# Side-chain preferences of a minibinder against a VOC family protein

A binder at this site had to cover exposed hydrophobic side chains while accommodating the charged groups, hydroxyls and backbone amides around them, which are costly to strip of water without a new partner. The target was a VOC family protein from the Terrabacteria group, possibly a single domain of it, and the binder was a helical miniprotein of 92 residues. All structures and binding effects described here were computed, not measured.

Target sequence: MIGLGNNVHVFAKPHRREAMRHLFEDLLQCGPVVTIEHPGMAEPMLIVRFPEGGSLSIEFTPDASDSEEPRLATWLELRTQEPITAIDALRSARIREVKHPGHPFYFMAPGGLVFTIVSATP

Starting binder sequence: GFEELRKEYEAIMSGKKTPNYKELGEKGIKQYEETKKNFDKYSKEEAKKRLIVILNVAYYLLQTDEIGPEMRAELKKLEDEAEDLLAEARAR

Modelled complex:
Amino acid sequence: MIGLGNNVHVFAKPHRREAMRHLFEDLLQCGPVVTIEHPGMAEPMLIVRFPEGGSLSIEFTPDASDSEEPRLATWLELRTQEPITAIDALRSARIREVKHPGHPFYFMAPGGLVFTIVSATP
Amino acid sequence: GFEELRKEYEAIMSGKKTPNYKELGEKGIKQYEETKKNFDKYSKEEAKKRLIVILNVAYYLLQTDEIGPEMRAELKKLEDEAEDLLAEARAR
């Protein structure tokens, strides 16, 4: 049987690095974001290991898609037992909300990636 | 009361309890109405604590398919109102 793995790999322009770290480490409080050097990559990656499971690896390259507007591409769900606390932190930091059917709250990460916050399900 | 709702939500989120969605929604609505009625009597921190828990419950229930349309509408109204009260509490 085929399943979806626990890691998602995304790309961002190098200048988005600090904004990405700040979003996950400071605003969403996912714990220390790890920096990993990888042979064949000009820039170190950031790895977000989520407390509730799963991980996000962020590769920085000038070739990444990048937009100041929400990209209609792959959108991701972040699970938490405290959705309102997470949403409040993002709103207080003036992270841009995205209006779209499906979930009550979407936000735009640096470079135009879109996430939603959903309640954790056991 | 409120502490029972908070502990029930935590138990559900940690997988220690299977939710009864209708009963959880009724408890959430009841605690919201109590919180709204007594809003001016709570400290800033107690008002925030109550509203965050109530909103977490509503947010959880609204993402499920397990509640009827009448409760869904009531929780959407609760959600909008509670967000405004939470903002008001923060401004204290």

The site comprised a target helix carrying P83, I84, T85, I87, D88, R91 and S92, a strand carrying I117 to S119, and adjoining loops that included Q81, E82 and H103 to F105. In the starting model, binder helix 3 lay across the target's helix and strand, helix 1 met Q81, and helix 4 reached D88. Each mutant carried one replacement in the binder and was compared with the baseline, meaning the best design up to that point.

1. Q63→K, in helix 3, sharply reduced predicted binding. Q63 had rested against target S119 and hydrogen-bonded to both its backbone and its side chain, whereas the lysine mutant could not be placed reliably on the target. An amide can both donate and accept hydrogen bonds, so lysine, which only donates, was probably a poor match for this stretch of strand.

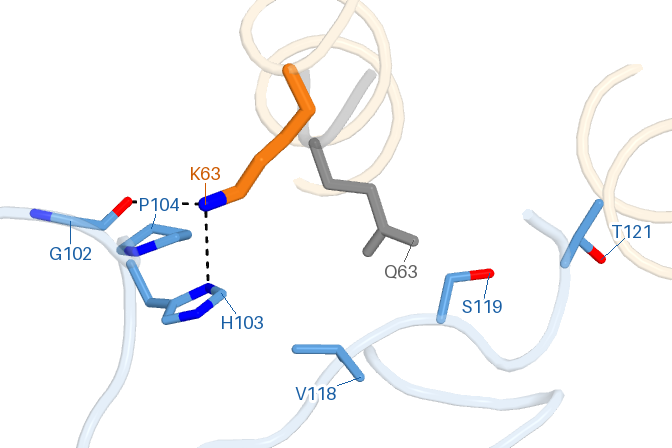
Q63→K near target H103, V118 and S119, with the old side chain in gray, the new one in orange and target residues in blue. Each close-up shows one of several predicted models, with close polar atoms joined by dashes; the text follows the consensus of the predictions, so the two can differ.

2. R90→K, in helix 4, ranked better and became the baseline. Both side chains formed a salt bridge with target D88, although only arginine also packed against it. The charge pair therefore seemed to matter more than the packing, but the contacts did not explain why lysine came out ahead.

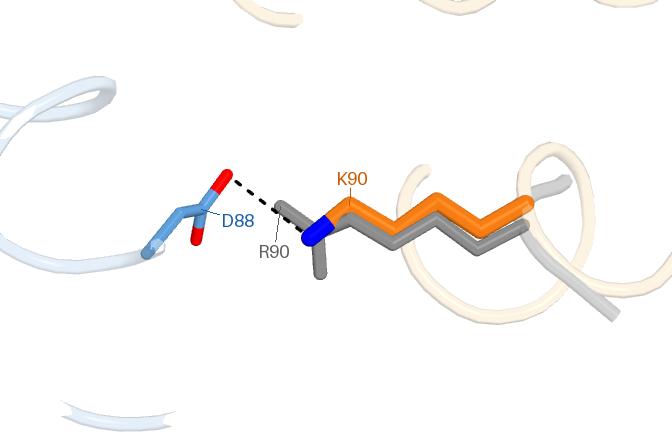
R90→K beside target D88.

3. With E83→K, in helix 4, predicted affinity fell steeply. The glutamate had only grazed target R91, and the mutant yielded no trustworthy model of the complex. Repulsion between the new positive charge and that arginine was a plausible cause, since charges act on each other even without close contact.

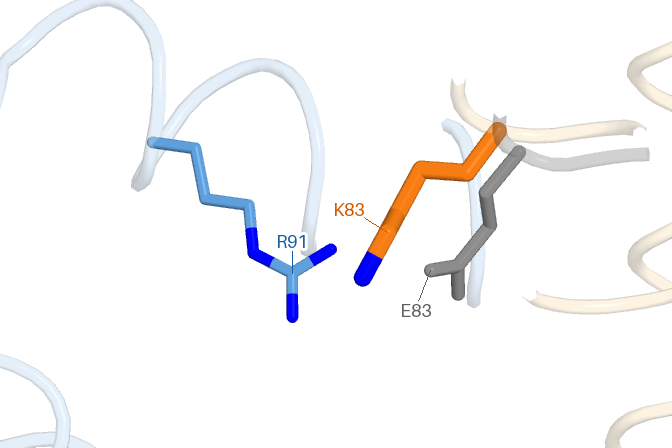
E83→K with target R91.

4. Y60→F, in helix 3, left predicted binding essentially unchanged, and the baseline kept its tyrosine. Either ring lay against target S119, which suggested that the tyrosine hydroxyl contributed little at this position.

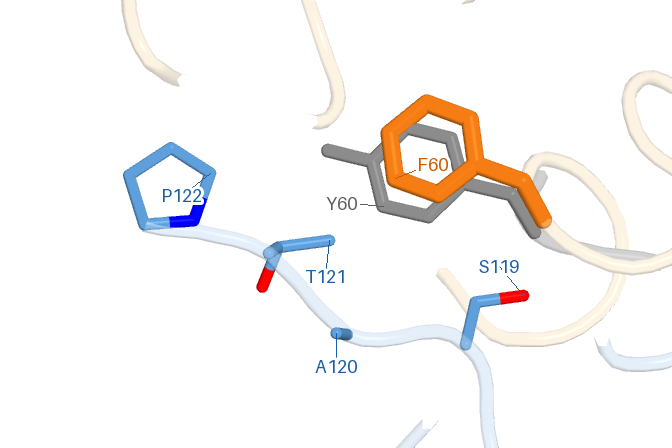
Y60→F alongside target S119, A120, T121 and P122.

5. Q63→I made the design far less likely to bind, by the model. Isoleucine had no side-chain group to reproduce the glutamine's hydrogen bonds with target S119, and no dependable binding arrangement emerged. A charged and a hydrophobic replacement had now both fared badly, pointing to a need for a neutral, polar partner for the serine and its backbone.

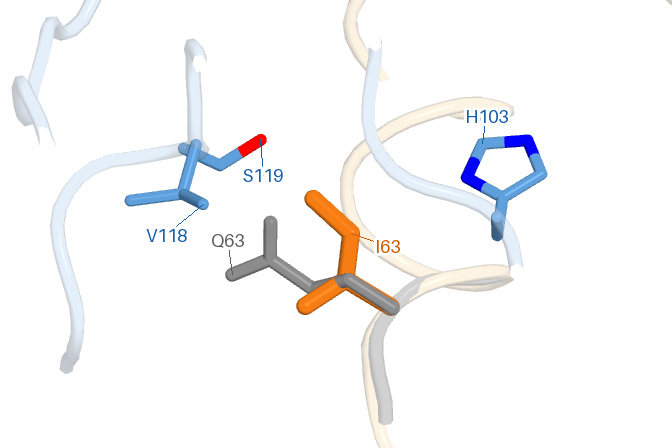
Q63→I, with the mutant laid onto the earlier design's pose, near target H103, V118 and S119.

6. I52→H, in helix 3, ranked worse. Isoleucine had packed against target I84; histidine still did so, and it also touched T85 and hydrogen-bonded to T85 and D88. The added bonds may not have repaid the cost of taking a polar ring out of water and setting it against a hydrophobic side chain.

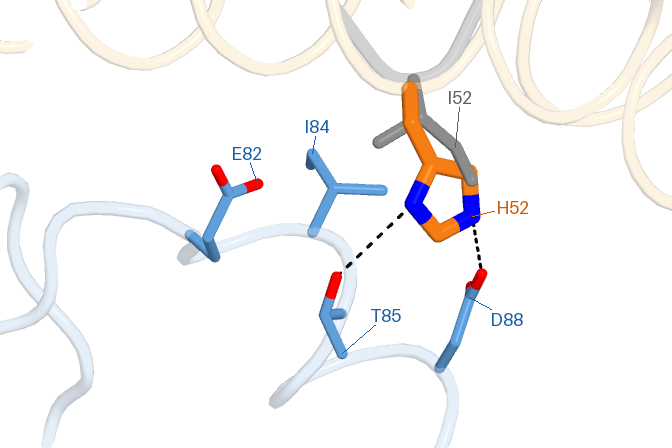
I52→H among target E82, I84, T85 and D88.

7. Predicted affinity rose greatly with E83→W, which joined K90 in the baseline. Where glutamate had hardly reached target R91, tryptophan spread over I84, I87, D88 and R91 on the target helix. Its broad ring probably helped by covering the isoleucines and the nonpolar parts of the charged side chains. Elsewhere, binder K90 gained a hydrogen bond to target S92, and binder Y59 stopped packing against target I117.

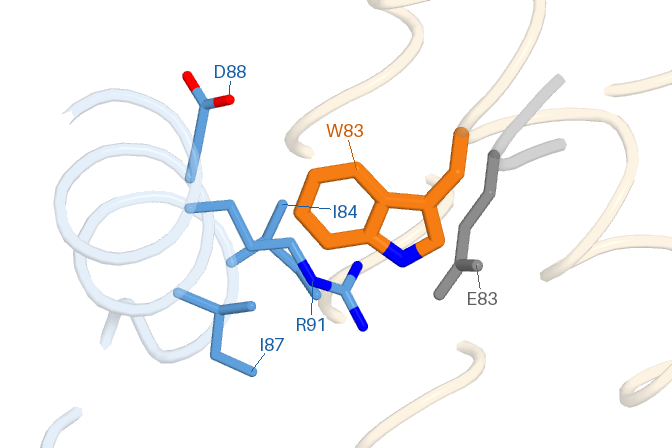
E83→W with target I84, I87, D88 and R91.

8. I52→V ranked about level with the baseline and was not carried forward. Valine maintained the contact with target I84 despite being one carbon smaller. Taken with the histidine mutant, this suggested that nonpolar character counted for more than exact size at position 52.

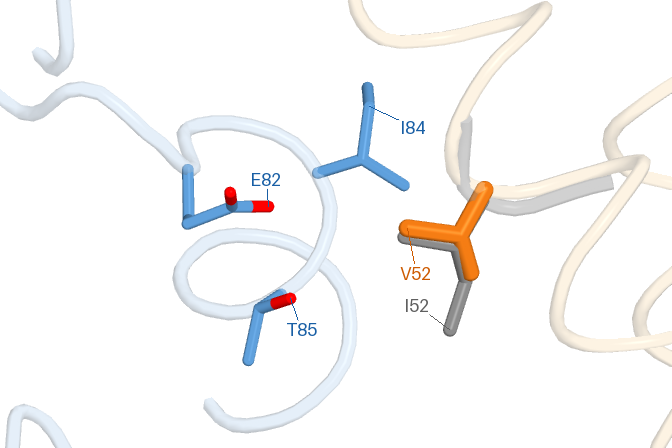
I52→V near target E82, I84 and T85.

9. L55→V, in helix 3, caused a large decrease in predicted affinity. Leucine and valine both sat against target I84, so the contacts alone did not account for the drop. The shorter valine may have fitted less snugly, and its branching next to the backbone is generally less favorable in a helix.

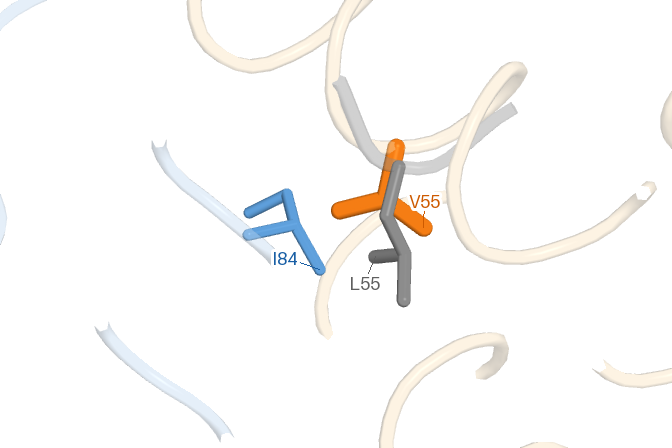
L55→V beside target I84.

10. After S14→H, in helix 1, predicted binding was much the same, so serine stayed. It had made only a glancing contact with target Q81, and histidine found no consistent partner on the target. The position appeared to lie at the margin of the interface.

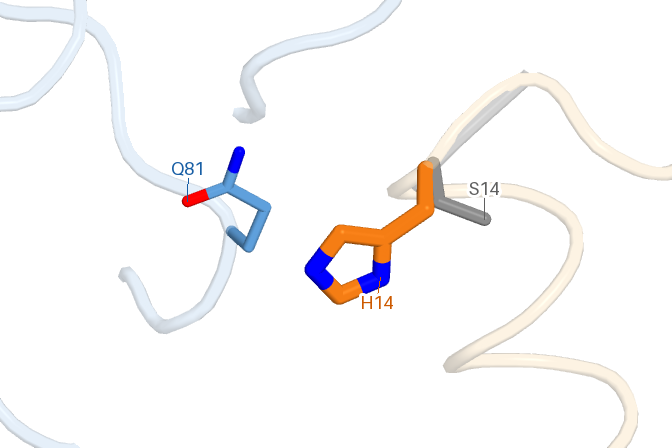
S14→H with target Q81.

11. Y59→R, in helix 3, ranked far worse. In the baseline, the tyrosine nestled among target P83, I84, I87, H103 and F105 and hydrogen-bonded to the backbone of F105 and I117. Arginine traded all of this for a contact with P104. Binder N56 also lost its packing against target P83, and binder Q63 lost a hydrogen bond to target S119. A flexible, charged side chain seemed ill suited to this largely nonpolar pocket.

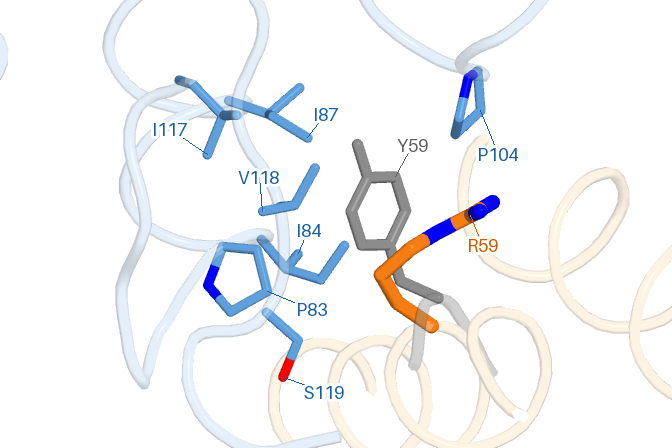
Y59→R among target P83, I84, I87, P104 and I117.

12. Predicted affinity decreased with Y59→W. Tryptophan preserved the packing against target P83, I84, I87 and F105 and the hydrogen bond to the I117 backbone, but it touched P104 in place of H103 and lacked the bond to the F105 backbone. An aromatic ring apparently met part of the need here. The tyrosine hydroxyl can both donate and accept, while the indole NH only donates, which may explain the shortfall.

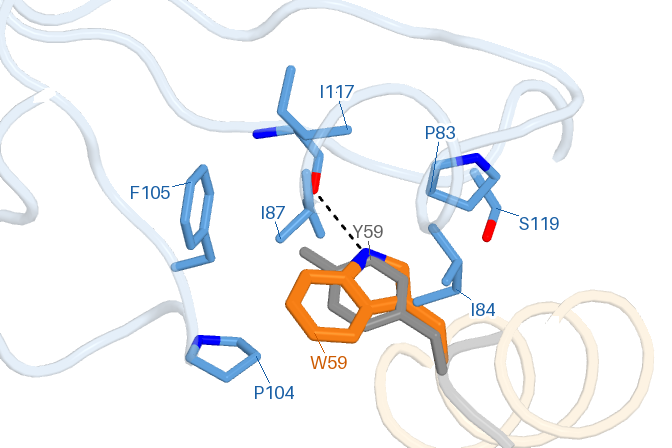
Y59→W with target P83, I84, I87, P104, F105 and I117.

13. W83→H greatly reduced predicted binding. The tryptophan's broad contact with target I84, I87, D88 and R91 shrank to a light brush against I84 and R91. Histidine is also aromatic, but it was presumably too small and too polar to cover this face of the helix.

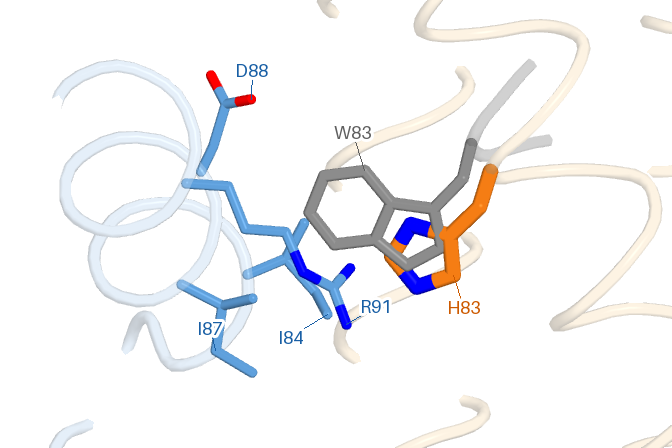
W83→H opposite target I84, I87, D88 and R91.

14. By the model, the K90→Q mutant was much less likely to bind. Lysine had formed a salt bridge with target D88 and a hydrogen bond with S92. The mutant bound in a different arrangement, with glutamine against target P32, outside the original site. Since arginine and lysine had both paired with D88, a positive charge here probably helped to set the binder's position.

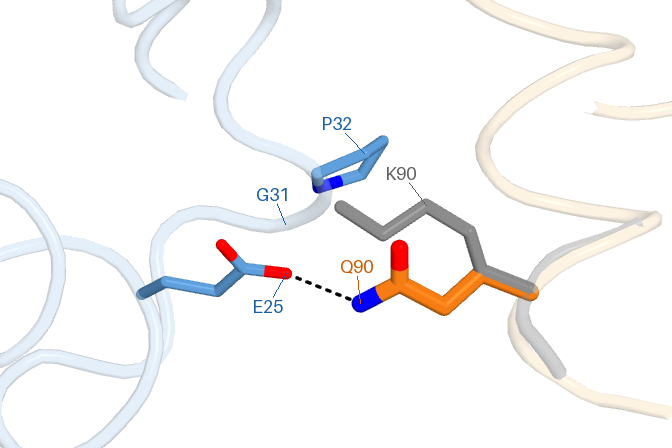
K90→Q, with the old binder laid onto the new pose, near target E25, G31 and P32.

15. N56→V, in helix 3, brought a steep fall in predicted affinity. Valine still lay against target P83 and I84, but the asparagine's hydrogen bonds to E82 and the I84 backbone were gone. In binder helix 1, Y9 lost its bond to the backbone of target Q81, and M13 no longer packed against that residue. The asparagine likely satisfied polar groups at the start of the target helix and helped to keep neighboring contacts aligned.

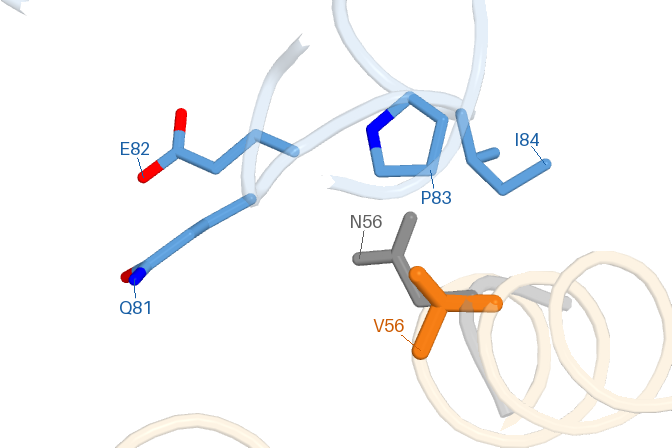
N56→V beside target Q81, E82, P83 and I84.

16. D80→K, in helix 4, made no appreciable difference to predicted binding and was not adopted. Neither side chain had a lasting contact with the target, although the backbone of binder M13 gained a hydrogen bond to target Q81. Unlike the charge reversal at binder position 83, this one was tolerated, probably because it had no close neighbor on the target.

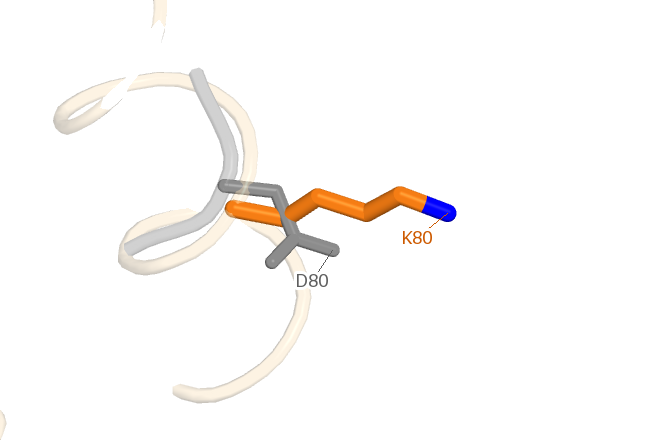
D80→K, with no target residue close enough to be drawn.

17. Predicted affinity held about steady with L86→Y, in helix 4, and the baseline retained leucine. The leucine had scarcely met target D88, whereas tyrosine packed against it and formed a hydrogen bond. That aspartate was already paired with binder K90, so another partner may have added little.

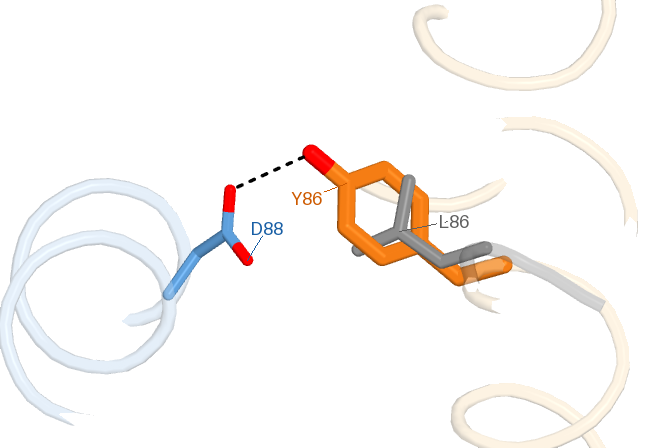
L86→Y next to target D88.

18. Y59→S ranked far worse than the baseline. Serine only skimmed target P83, I84 and S119, losing the tyrosine's extensive packing and its bonds to the F105 and I117 backbone. Binder N56 also lost its packing against target P83, and new contacts from binder M13 to target Q81 and P122 did not compensate. A hydroxyl seemed to be of little use without a ring to fill the pocket and carry it within reach of the backbone.

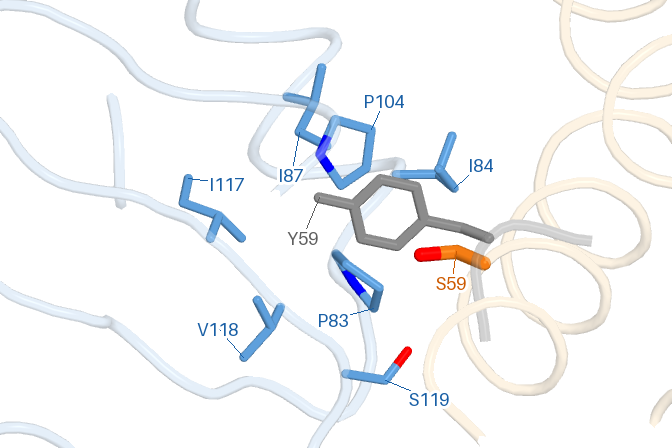
Y59→S among target P83, I84, I87, I117 and S119.

The best design overall was the mutant from paragraph 7, which carried E83→W + R90→K. It ranked far better than the starting binder, and its interface was predicted with confidence.

Final binder sequence: GFEELRKEYEAIMSGKKTPNYKELGEKGIKQYEETKKNFDKYSKEEAKKRLIVILNVAYYLLQTDEIGPEMRAELKKLEDEAWDLLAEAKAR

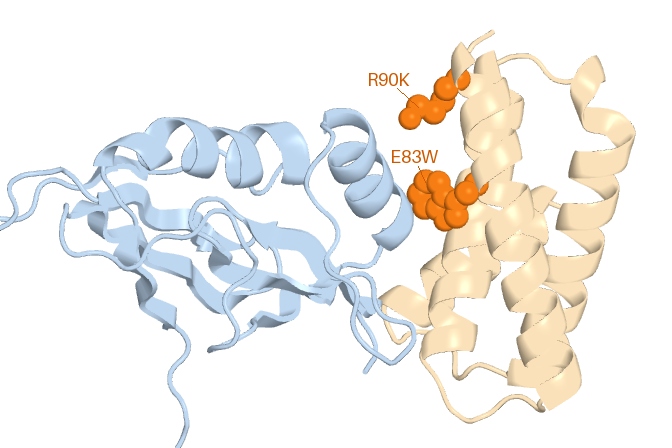
The whole final complex, with the target in pale blue, the binder in pale orange and the side chains changed by E83→W + R90→K as orange spheres.

The predictions favored a binder that covered the hydrophobic patch around target I84 and I87 and met the surrounding polar groups with specific partners. On helix 3, this meant tyrosine at 59 to fill the pocket and bond to the target backbone, with amides at 56 and 63: asparagine for target E82 and the I84 backbone, and glutamine for target S119. Leucine at 55 and either isoleucine or valine at 52 supplied further packing against target I84. On helix 4, the model preferred tryptophan at 83 across the target helix and a positive charge at 90, lysine ahead of arginine, opposite target D88.

The predictions disfavored smaller side chains in place of binder L55, Y59 or W83, positive charges at 59, 63 or 83, loss of the amides at 56 or 63, and a neutral glutamine at 90. Histidine at 52 and tryptophan at 59 carried lesser penalties. Binder positions 14, 60, 80 and 86 tolerated the one replacement tried at each, and extra hydrogen bonds did not by themselves improve predicted binding.